Target, the bacterial toxin HicA: MDYSPKRLMKVLEENGWELDRIKSSHHIFKHSETGRTVPIPVHGNRDLGKGLFYKILKQTGINREDL

Starting binder, a nanobody (VHH): QVQLVESGGGLVQAGGSLRLSCAASGRTSSIKLIGWFRQAQGKEREFVATIFIVLEATYYTNSVKGRFTISRDDATNTVYLQMNSLKPEDTAIYYCAARRGYGTTPSTDADAYDYWGQGTQVTVSS

Modelled complex:
Amino acid sequence: MDYSPKRLMKVLEENGWELDRIKSSHHIFKHSETGRTVPIPVHGNRDLGKGLFYKILKQTGINREDL
Amino acid sequence: QVQLVESGGGLVQAGGSLRLSCAASGRTSSIKLIGWFRQAQGKEREFVATIFIVLEATYYTNSVKGRFTISRDDATNTVYLQMNSLKPEDTAIYYCAARRGYGTTPSTDADAYDYWGQGTQVTVSS
Repeated sequence: MDYSPKRLMKVLEENGWELDRIKSSHHIFKHSETGRTVPIPVHGNRDLGKGLFYKILKQTGINREDL
Repeated sequence: QVQLVESGGGLVQAGGSLRLSCAASGRTSSIKLIGWFRQAQGKEREFVATIFIVLEATYYTNSVKGRFTISRDDATNTVYLQMNSLKPEDTAIYYCAARRGYGTTPSTDADAYDYWGQGTQVTVSS
């Protein structure tokens, strides 16, 4: 299973989120319509792991069953 | 599959209030956007209000701002539209609509929504 930041960021973009800024090791995504933000930790190509990946989906309102 | 059932419509005098309910049933955990649209006789369906469930944001068309409030009860999977200071021009069939996820289509666009209720009539007499 691909739990990479690259995949997560693509999923976010498909759901109305866009990269807002980079702060330290975090890519801050902003939901364009609502203005809400979510930080994504990015350390090279390191996998986020299943737990963190799904936690971020939950926080951003993205249905994991739709992936 | 998701079913939406509107209720709470009726006849009310101008200046009065009504509270519409949209009860969602079925596989509702995927629903992230619920909104209200209305259609007056002889007119096109228009956006009224919407709520983003997880993000907890709300939006209203300009003609109802300050008079209508959209809210959600998590325990009952029900979204409400509190309509105060009603005017004859608010007379319409009110439809509840729901979307899986957020997507990129604006929440004010009827095309953003996957499921629709059958509608409830609101009639505001002068």

The site on HicA takes in a helix end and turn at Glu13 to Trp17, a strand and loop from His31 to Arg36, and a helix and loop from Lys58 to Leu67. Numbering is sequential along each chain, with no antibody scheme, and residues belong to the binder unless assigned to the target. All structures and outcomes here are computed predictions, not measurements. Each design is built on, and compared with, the best one so far, called the working design.

F52M changes a CDR2 phenylalanine that rests against target His31, Glu33 and Thr34. With this mutation, the predicted association with the target deteriorates sharply. No reliable pose emerges. Methionine is hydrophobic too, so the patch probably needs the flat, rigid face of a ring.

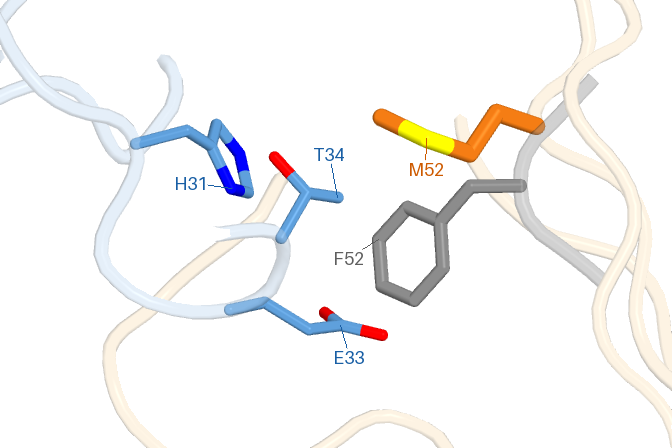
F52M beside target His31, Glu33 and Thr34, with the old side chain gray, the new one orange and target residues blue. Throughout, dashed lines are the polar contacts of just the one model drawn; the discussion ignores those that don't recur across predictions.

Y102F+T105S alters CDR3, where Tyr102 lies against target Gly61 and Thr105 grazes target Glu33. Predicted binding is essentially unaffected, and the working design stays. Phe102 contacts target His31 and Gly61, while Ser105 remains marginal. Neither the tyrosine hydroxyl nor the threonine methyl appears to matter much.

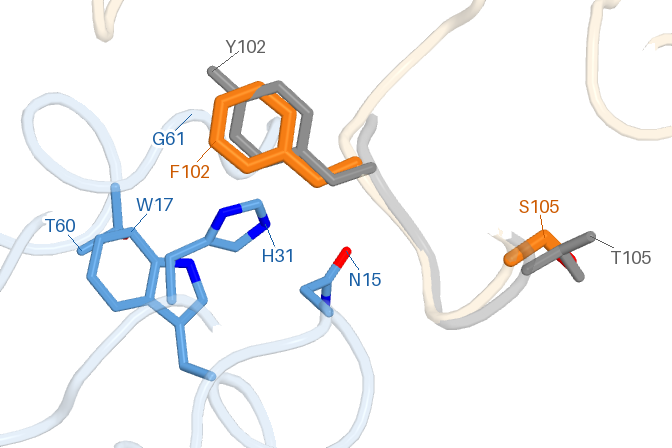
Y102F+T105S with target Asn15, Trp17, His31, Thr60 and Gly61.

G101L+S107N replaces a glycine that skims target Gly61 and Asn63, and a serine that hydrogen bonds to target Glu33 through backbone and side chain. This binder is predicted to engage the target far less tightly than the working design does. It has no dependable pose. Leucine may crowd the loop, or asparagine may be too long for the serine's bonding geometry.

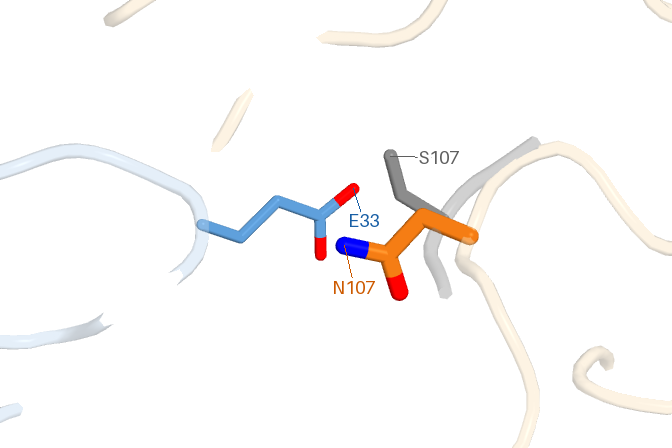
S107N, laid onto the earlier pose, with target Glu33.

G103L puts a side chain on a CDR3 glycine whose backbone hydrogen bonds to that of target Gly16. In predicted binding, it makes the binder far inferior to the working design. The complex cannot be placed with confidence. Such a close backbone approach probably leaves little room for leucine.

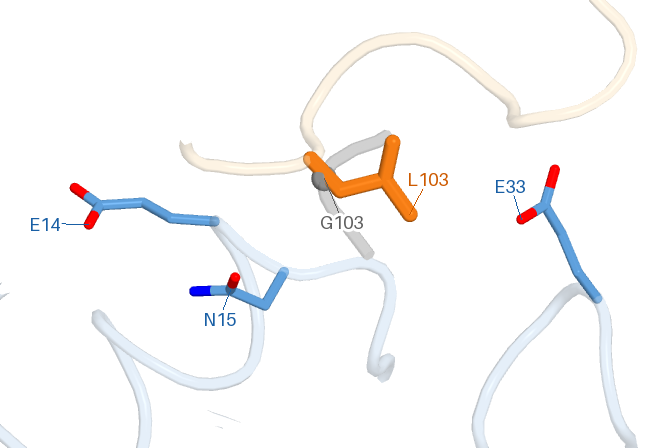
G103L with target Glu14, Asn15 and Glu33.

V54P+G103V changes the same glycine along with CDR2 Val54, which sits against target Gly61. The modelled association deteriorates badly, and no settled pose results. Valine may crowd position 103 as leucine seems to, though proline could also distort CDR2.

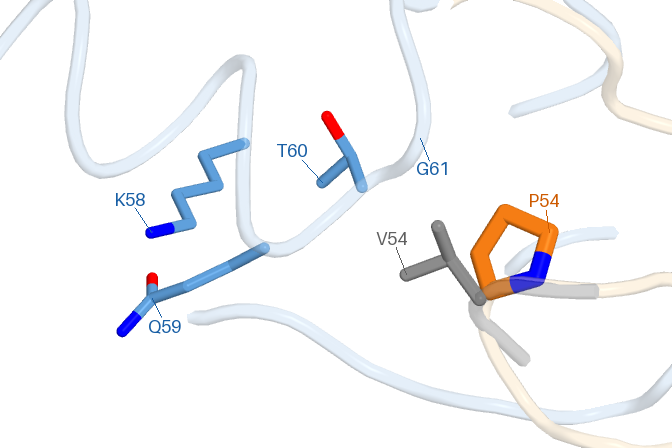
V54P, laid onto the earlier pose, with target Lys58, Gln59, Thr60 and Gly61.

K32N shortens a CDR1 lysine that lies along target Gly61 and hydrogen bonds to target Asn63. Predicted binding suffers greatly, leaving the pose uncertain. Asparagine likely lacks the reach to do both jobs, and it gives up a positive charge near an acidic stretch of the target.

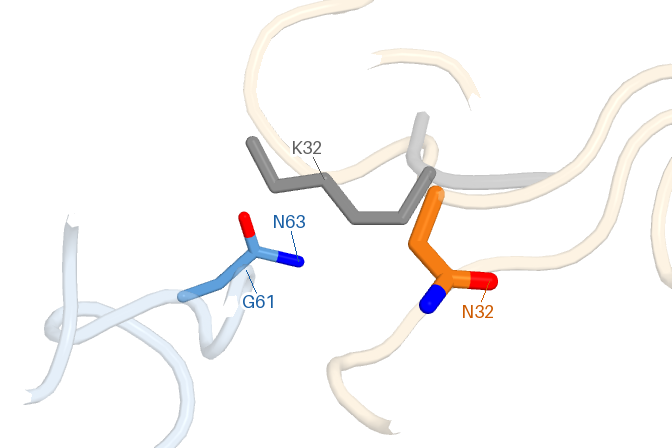
K32N, laid onto the earlier pose, with target Gly61 and Asn63.

F52L+L55R changes Phe52, on target His31, Glu33 and Thr34, and Leu55, which nestles against target Trp17, His31, Thr34 and Arg36 and bonds to that arginine through its backbone. This binder is expected to engage far less tightly than the working design. No credible pose is found. Losing the ring may be enough, but Arg55 would also bring charge into a partly hydrophobic patch beside target Arg36.

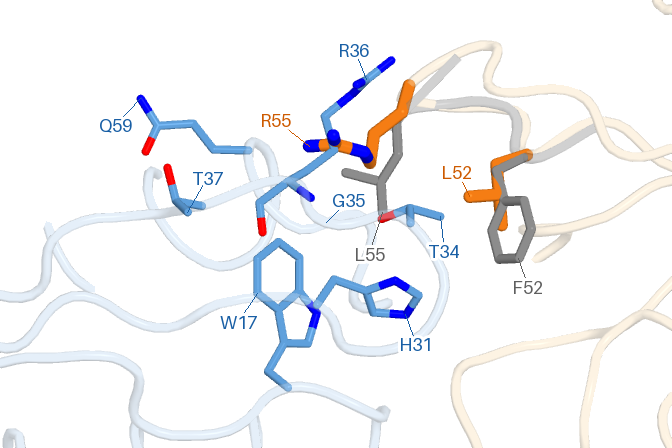
F52L+L55R, laid onto the earlier pose, with target Trp17, His31, Thr34, Arg36 and neighbors.

F52R exchanges the ring over target His31, Glu33 and Thr34 for a long, charged side chain. The result is far inferior in predicted binding, again without a reliable pose. Any attraction to target Glu33 apparently cannot replace aromatic packing.

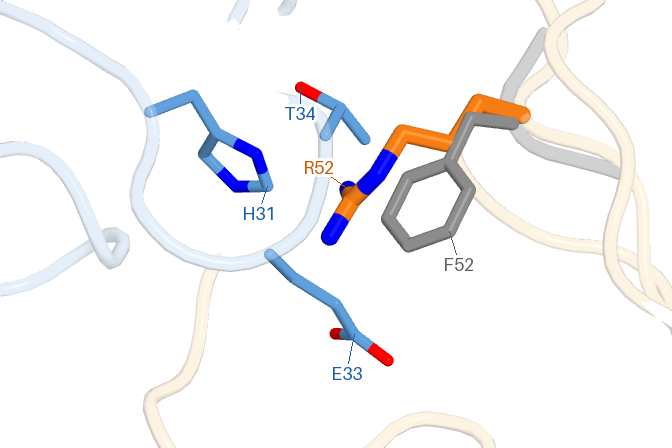
F52R, laid onto the earlier pose, with target His31, Glu33 and Thr34.

L55S+Y102M replaces the leucine by target Trp17 and His31 and the tyrosine on target Gly61. The predicted association deteriorates steeply, and the binder finds no definite position. Serine would leave the leucine's hydrophobic patch uncovered, although methionine may share the blame.

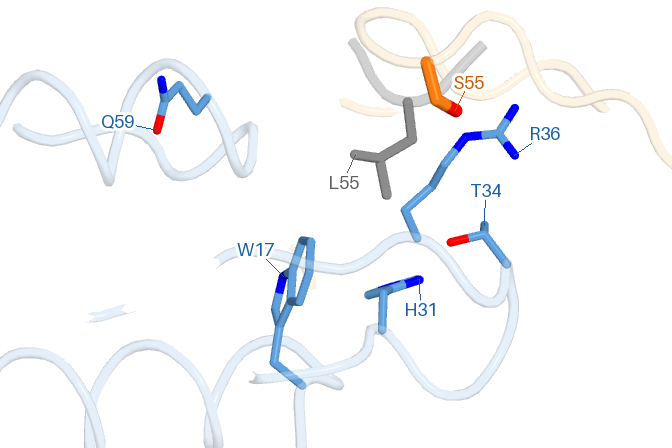
L55S, laid onto the earlier pose, with target Trp17, His31, Thr34, Arg36 and Gln59.

Y102N+T104K changes Tyr102, on target Gly61, and Thr104, which only brushes target Glu13, Glu14 and Gly16. Predicted binding improves, and this becomes the working design. Asn102 now meets target Asn15, and Lys104 lies against target Glu14. Leu55 gains contact with target Thr60, while Gly103 loses its bond to target Gly16. A smaller residue at 102 may let the loop resettle, and lysine plausibly suits the acidic helix end, but this design cannot separate the two.

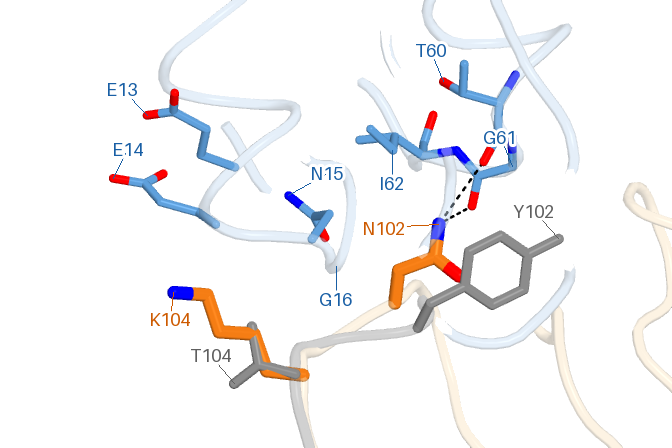
Y102N+T104K with target Glu13 to Gly16 and Thr60 to Ile62.

G101R+N102Y replaces Gly101, now at the fringe of target Asn63 and Asp66, and Asn102, against target Asn15. The binder is predicted to engage far less tightly than the working design. Arg101 hydrogen bonds to target Asn15, and Tyr102 contacts target His31 and Gly61. The ring may undo the loop's new fit, though arginine could contribute.

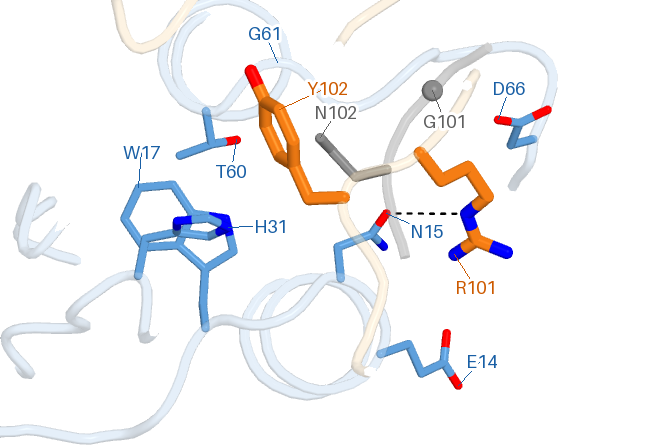
G101R+N102Y with target Glu14, Asn15, Trp17, His31, Thr60, Gly61 and Asp66.

Y59Q changes a CDR2 tyrosine that hydrogen bonds to the backbone of target Glu33. It makes the binder superior in predicted binding and is carried forward. Gln59 keeps that bond, so the ring seems unnecessary. Elsewhere, Lys32 bonds to target Asn15 and Arg100 forms a salt bridge with target Glu65, while Asn102 leaves target Asn15. The gain may come from a small shift of the whole binder.

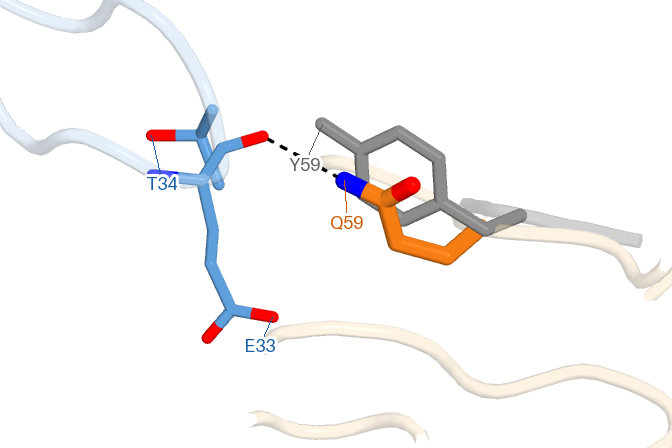
Y59Q with target Glu33 and Thr34.

R27K swaps a CDR1 arginine that has no lasting contact with the target. The predicted association holds, and the mutation is not kept. Lysine makes no persistent contact either, as might be expected of a like-charged exchange at the rim.

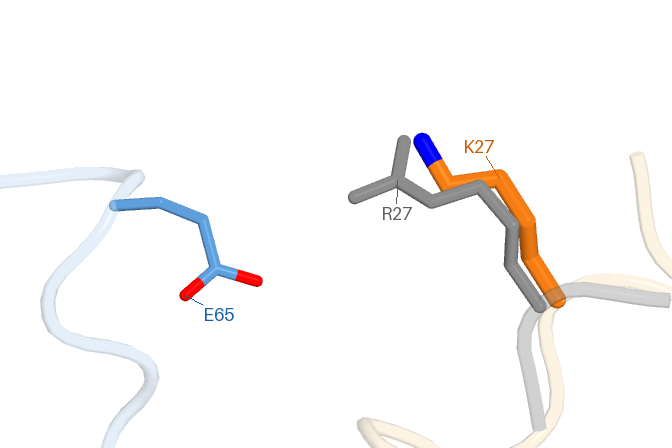
R27K with target Glu65.

S30N+G101R changes CDR1 Ser30, whose backbone bonds to target Asn63, and Gly101, which grazes target Asp66. Predicted binding improves, and both mutations join the working design. Asn30 keeps the backbone bond, packs against target Asn63 and hydrogen bonds to target Glu65. Lys32 trades target Asn15 for the backbone of target Gly61. Arg101 has no stable contact, so the longer reach of Asn30 is the more visible explanation, though it is not tested alone.

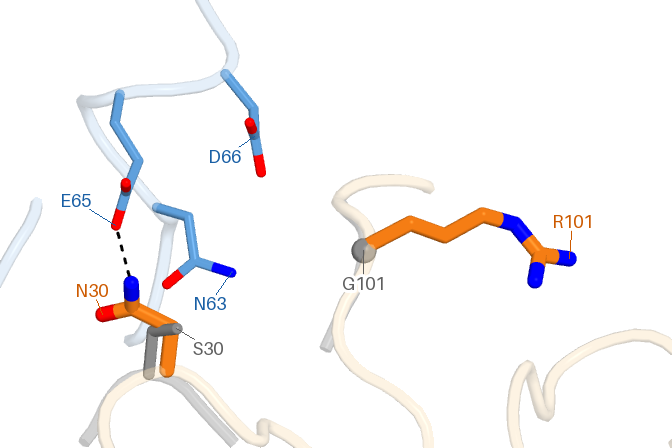
S30N+G101R with target Asn63, Glu65 and Asp66.

V54I+G103A adds a methyl group each to Val54, on target Gly61, and Gly103, whose backbone now bonds to target Asn15. This binder is expected to engage far less tightly than the working design. Both contacts survive and Lys32 regains its bond to target Asn15, so the contacts do not explain the loss. Strain at 103 would fit the earlier designs, but isoleucine cannot be excluded.

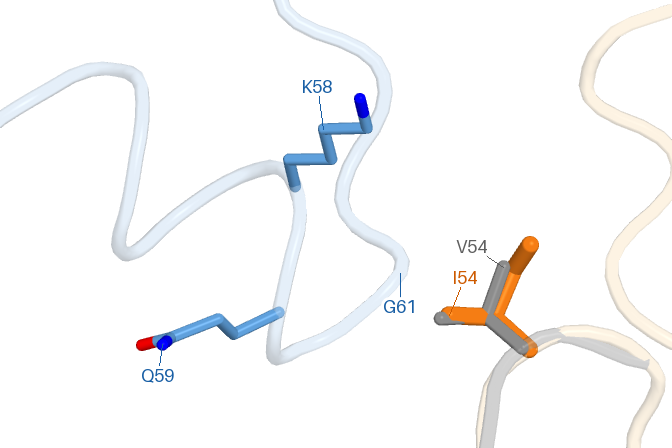
V54I with target Lys58, Gln59 and Gly61.

R100Q+K104H changes Arg100, which has a backbone bond to target Asn63 and a salt bridge with target Glu65, and Lys104, against target Glu14 and Asn15. In predicted binding it is on par with the working design, which stays. Gln100 retains the backbone bond without the salt bridge, and His104 covers the same residues as lysine. Neither full positive charge seems essential.

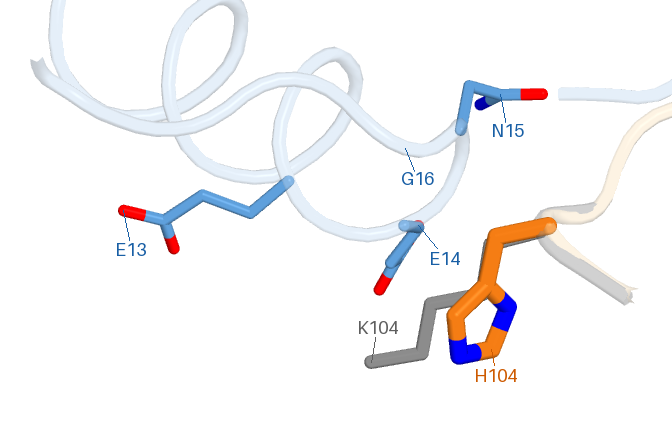
K104H with target Glu13, Glu14, Asn15 and Gly16.

N102Y replaces an asparagine that by now lies against target Asn63 and bonds to its backbone. The modelled association deteriorates sharply. Tyr102 contacts target Asn15 and Gly61 instead, Gly103 and Lys104 lose their contacts with target Asn15, and Lys32 gives up its backbone partner to return to its starting contacts. Leu55 regains target Thr34. This lone mutation shows that position 102 matters, probably because a small amide permits polar contacts that the ring displaces.

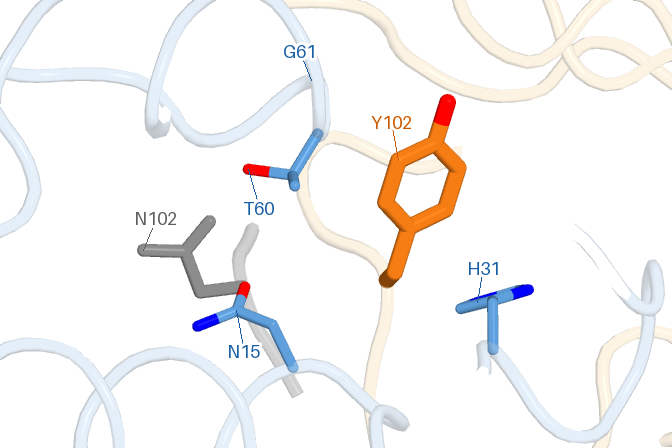
N102Y, with the old binder laid onto the new pose, near target Asn15, His31, Thr60 and Gly61.

L55A+G103L trims Leu55, against target Trp17, His31 and Thr60, and enlarges Gly103, bonded to target Asn15. Predicted binding suffers heavily, with no trustworthy pose. G103L was already damaging alone, so the cost of the lost leucine packing is uncertain.

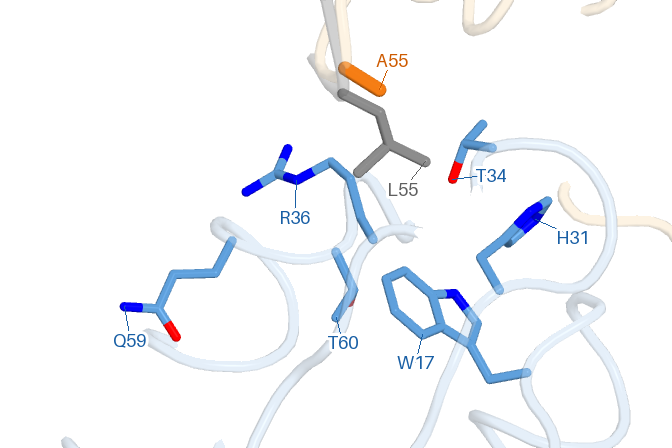
L55A with target Trp17, His31, Thr34, Arg36, Gln59 and Thr60.

N102Y+K104T restores the starting residues in place of Asn102, on target Asn63, and Lys104, on target Glu14 and Asn15. The binder is predicted to engage far less tightly than the working design. Tyr102 returns to target Gly61, Thr104 contacts only target Glu14, and Lys32 and Gly103 lose the same bonds as with N102Y alone. The tyrosine is probably sufficient to explain the drop.

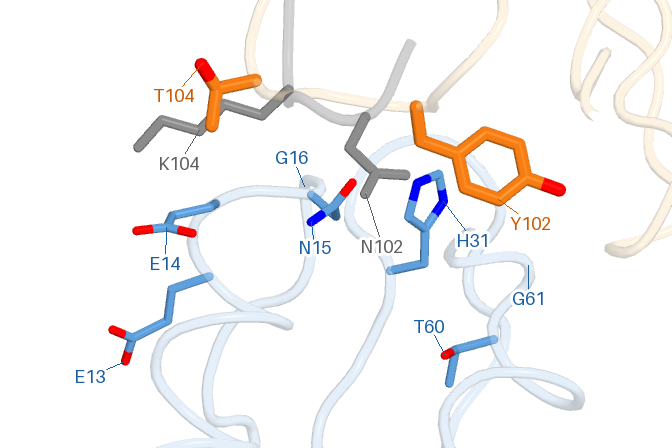
N102Y+K104T, with the old binder laid onto the new pose, near target Glu13 to Gly16, His31, Thr60 and Gly61.

The best design overall carries S30N+Y59Q+G101R+Y102N+T104K. Its interface is modelled with confidence, and it is predicted to bind far better than the starting binder.

Final sequence: QVQLVESGGGLVQAGGSLRLSCAASGRTSNIKLIGWFRQAQGKEREFVATIFIVLEATQYTNSVKGRFTISRDDATNTVYLQMNSLKPEDTAIYYCAARRRNGKTPSTDADAYDYWGQGTQVTVSS

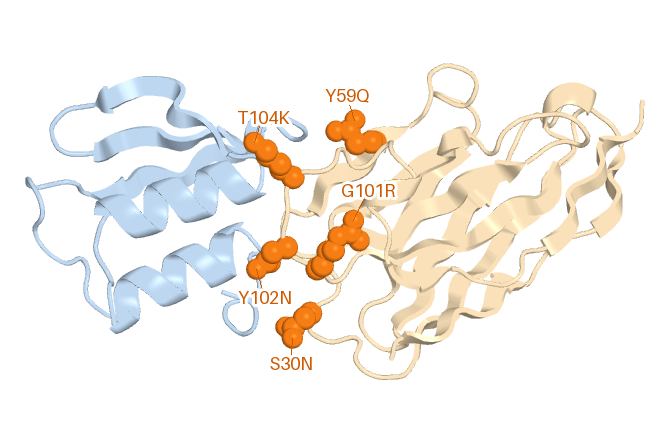
The final complex, with the target pale blue, the binder pale orange and side chains that differ from the start as orange spheres.

The predictions favor a hydrophobic CDR2 core, with aromatic Phe52 over target His31, Glu33 and Thr34, and Leu55 against target Trp17, His31 and Thr60. Val54 covers target Gly61, and Gln59 and Ser107 hydrogen bond to target Glu33. Along the target loop from Gly61 to Glu65 they favor polar side chains: a long lysine at 32 and small amides at 30 and 102, with Arg27 and Arg100 pairing with target Glu65 in the final model. By target Glu14 and Asn15, they favor glycine at 103 and accept lysine or histidine at 104.

The changes the predictions most clearly disfavor are losing the ring at 52, shortening Lys32, adding bulk at 103 and returning tyrosine to 102. Mutations at 54, 55 and 107 also fare badly, but only in combinations, so the case for keeping those residues is less direct.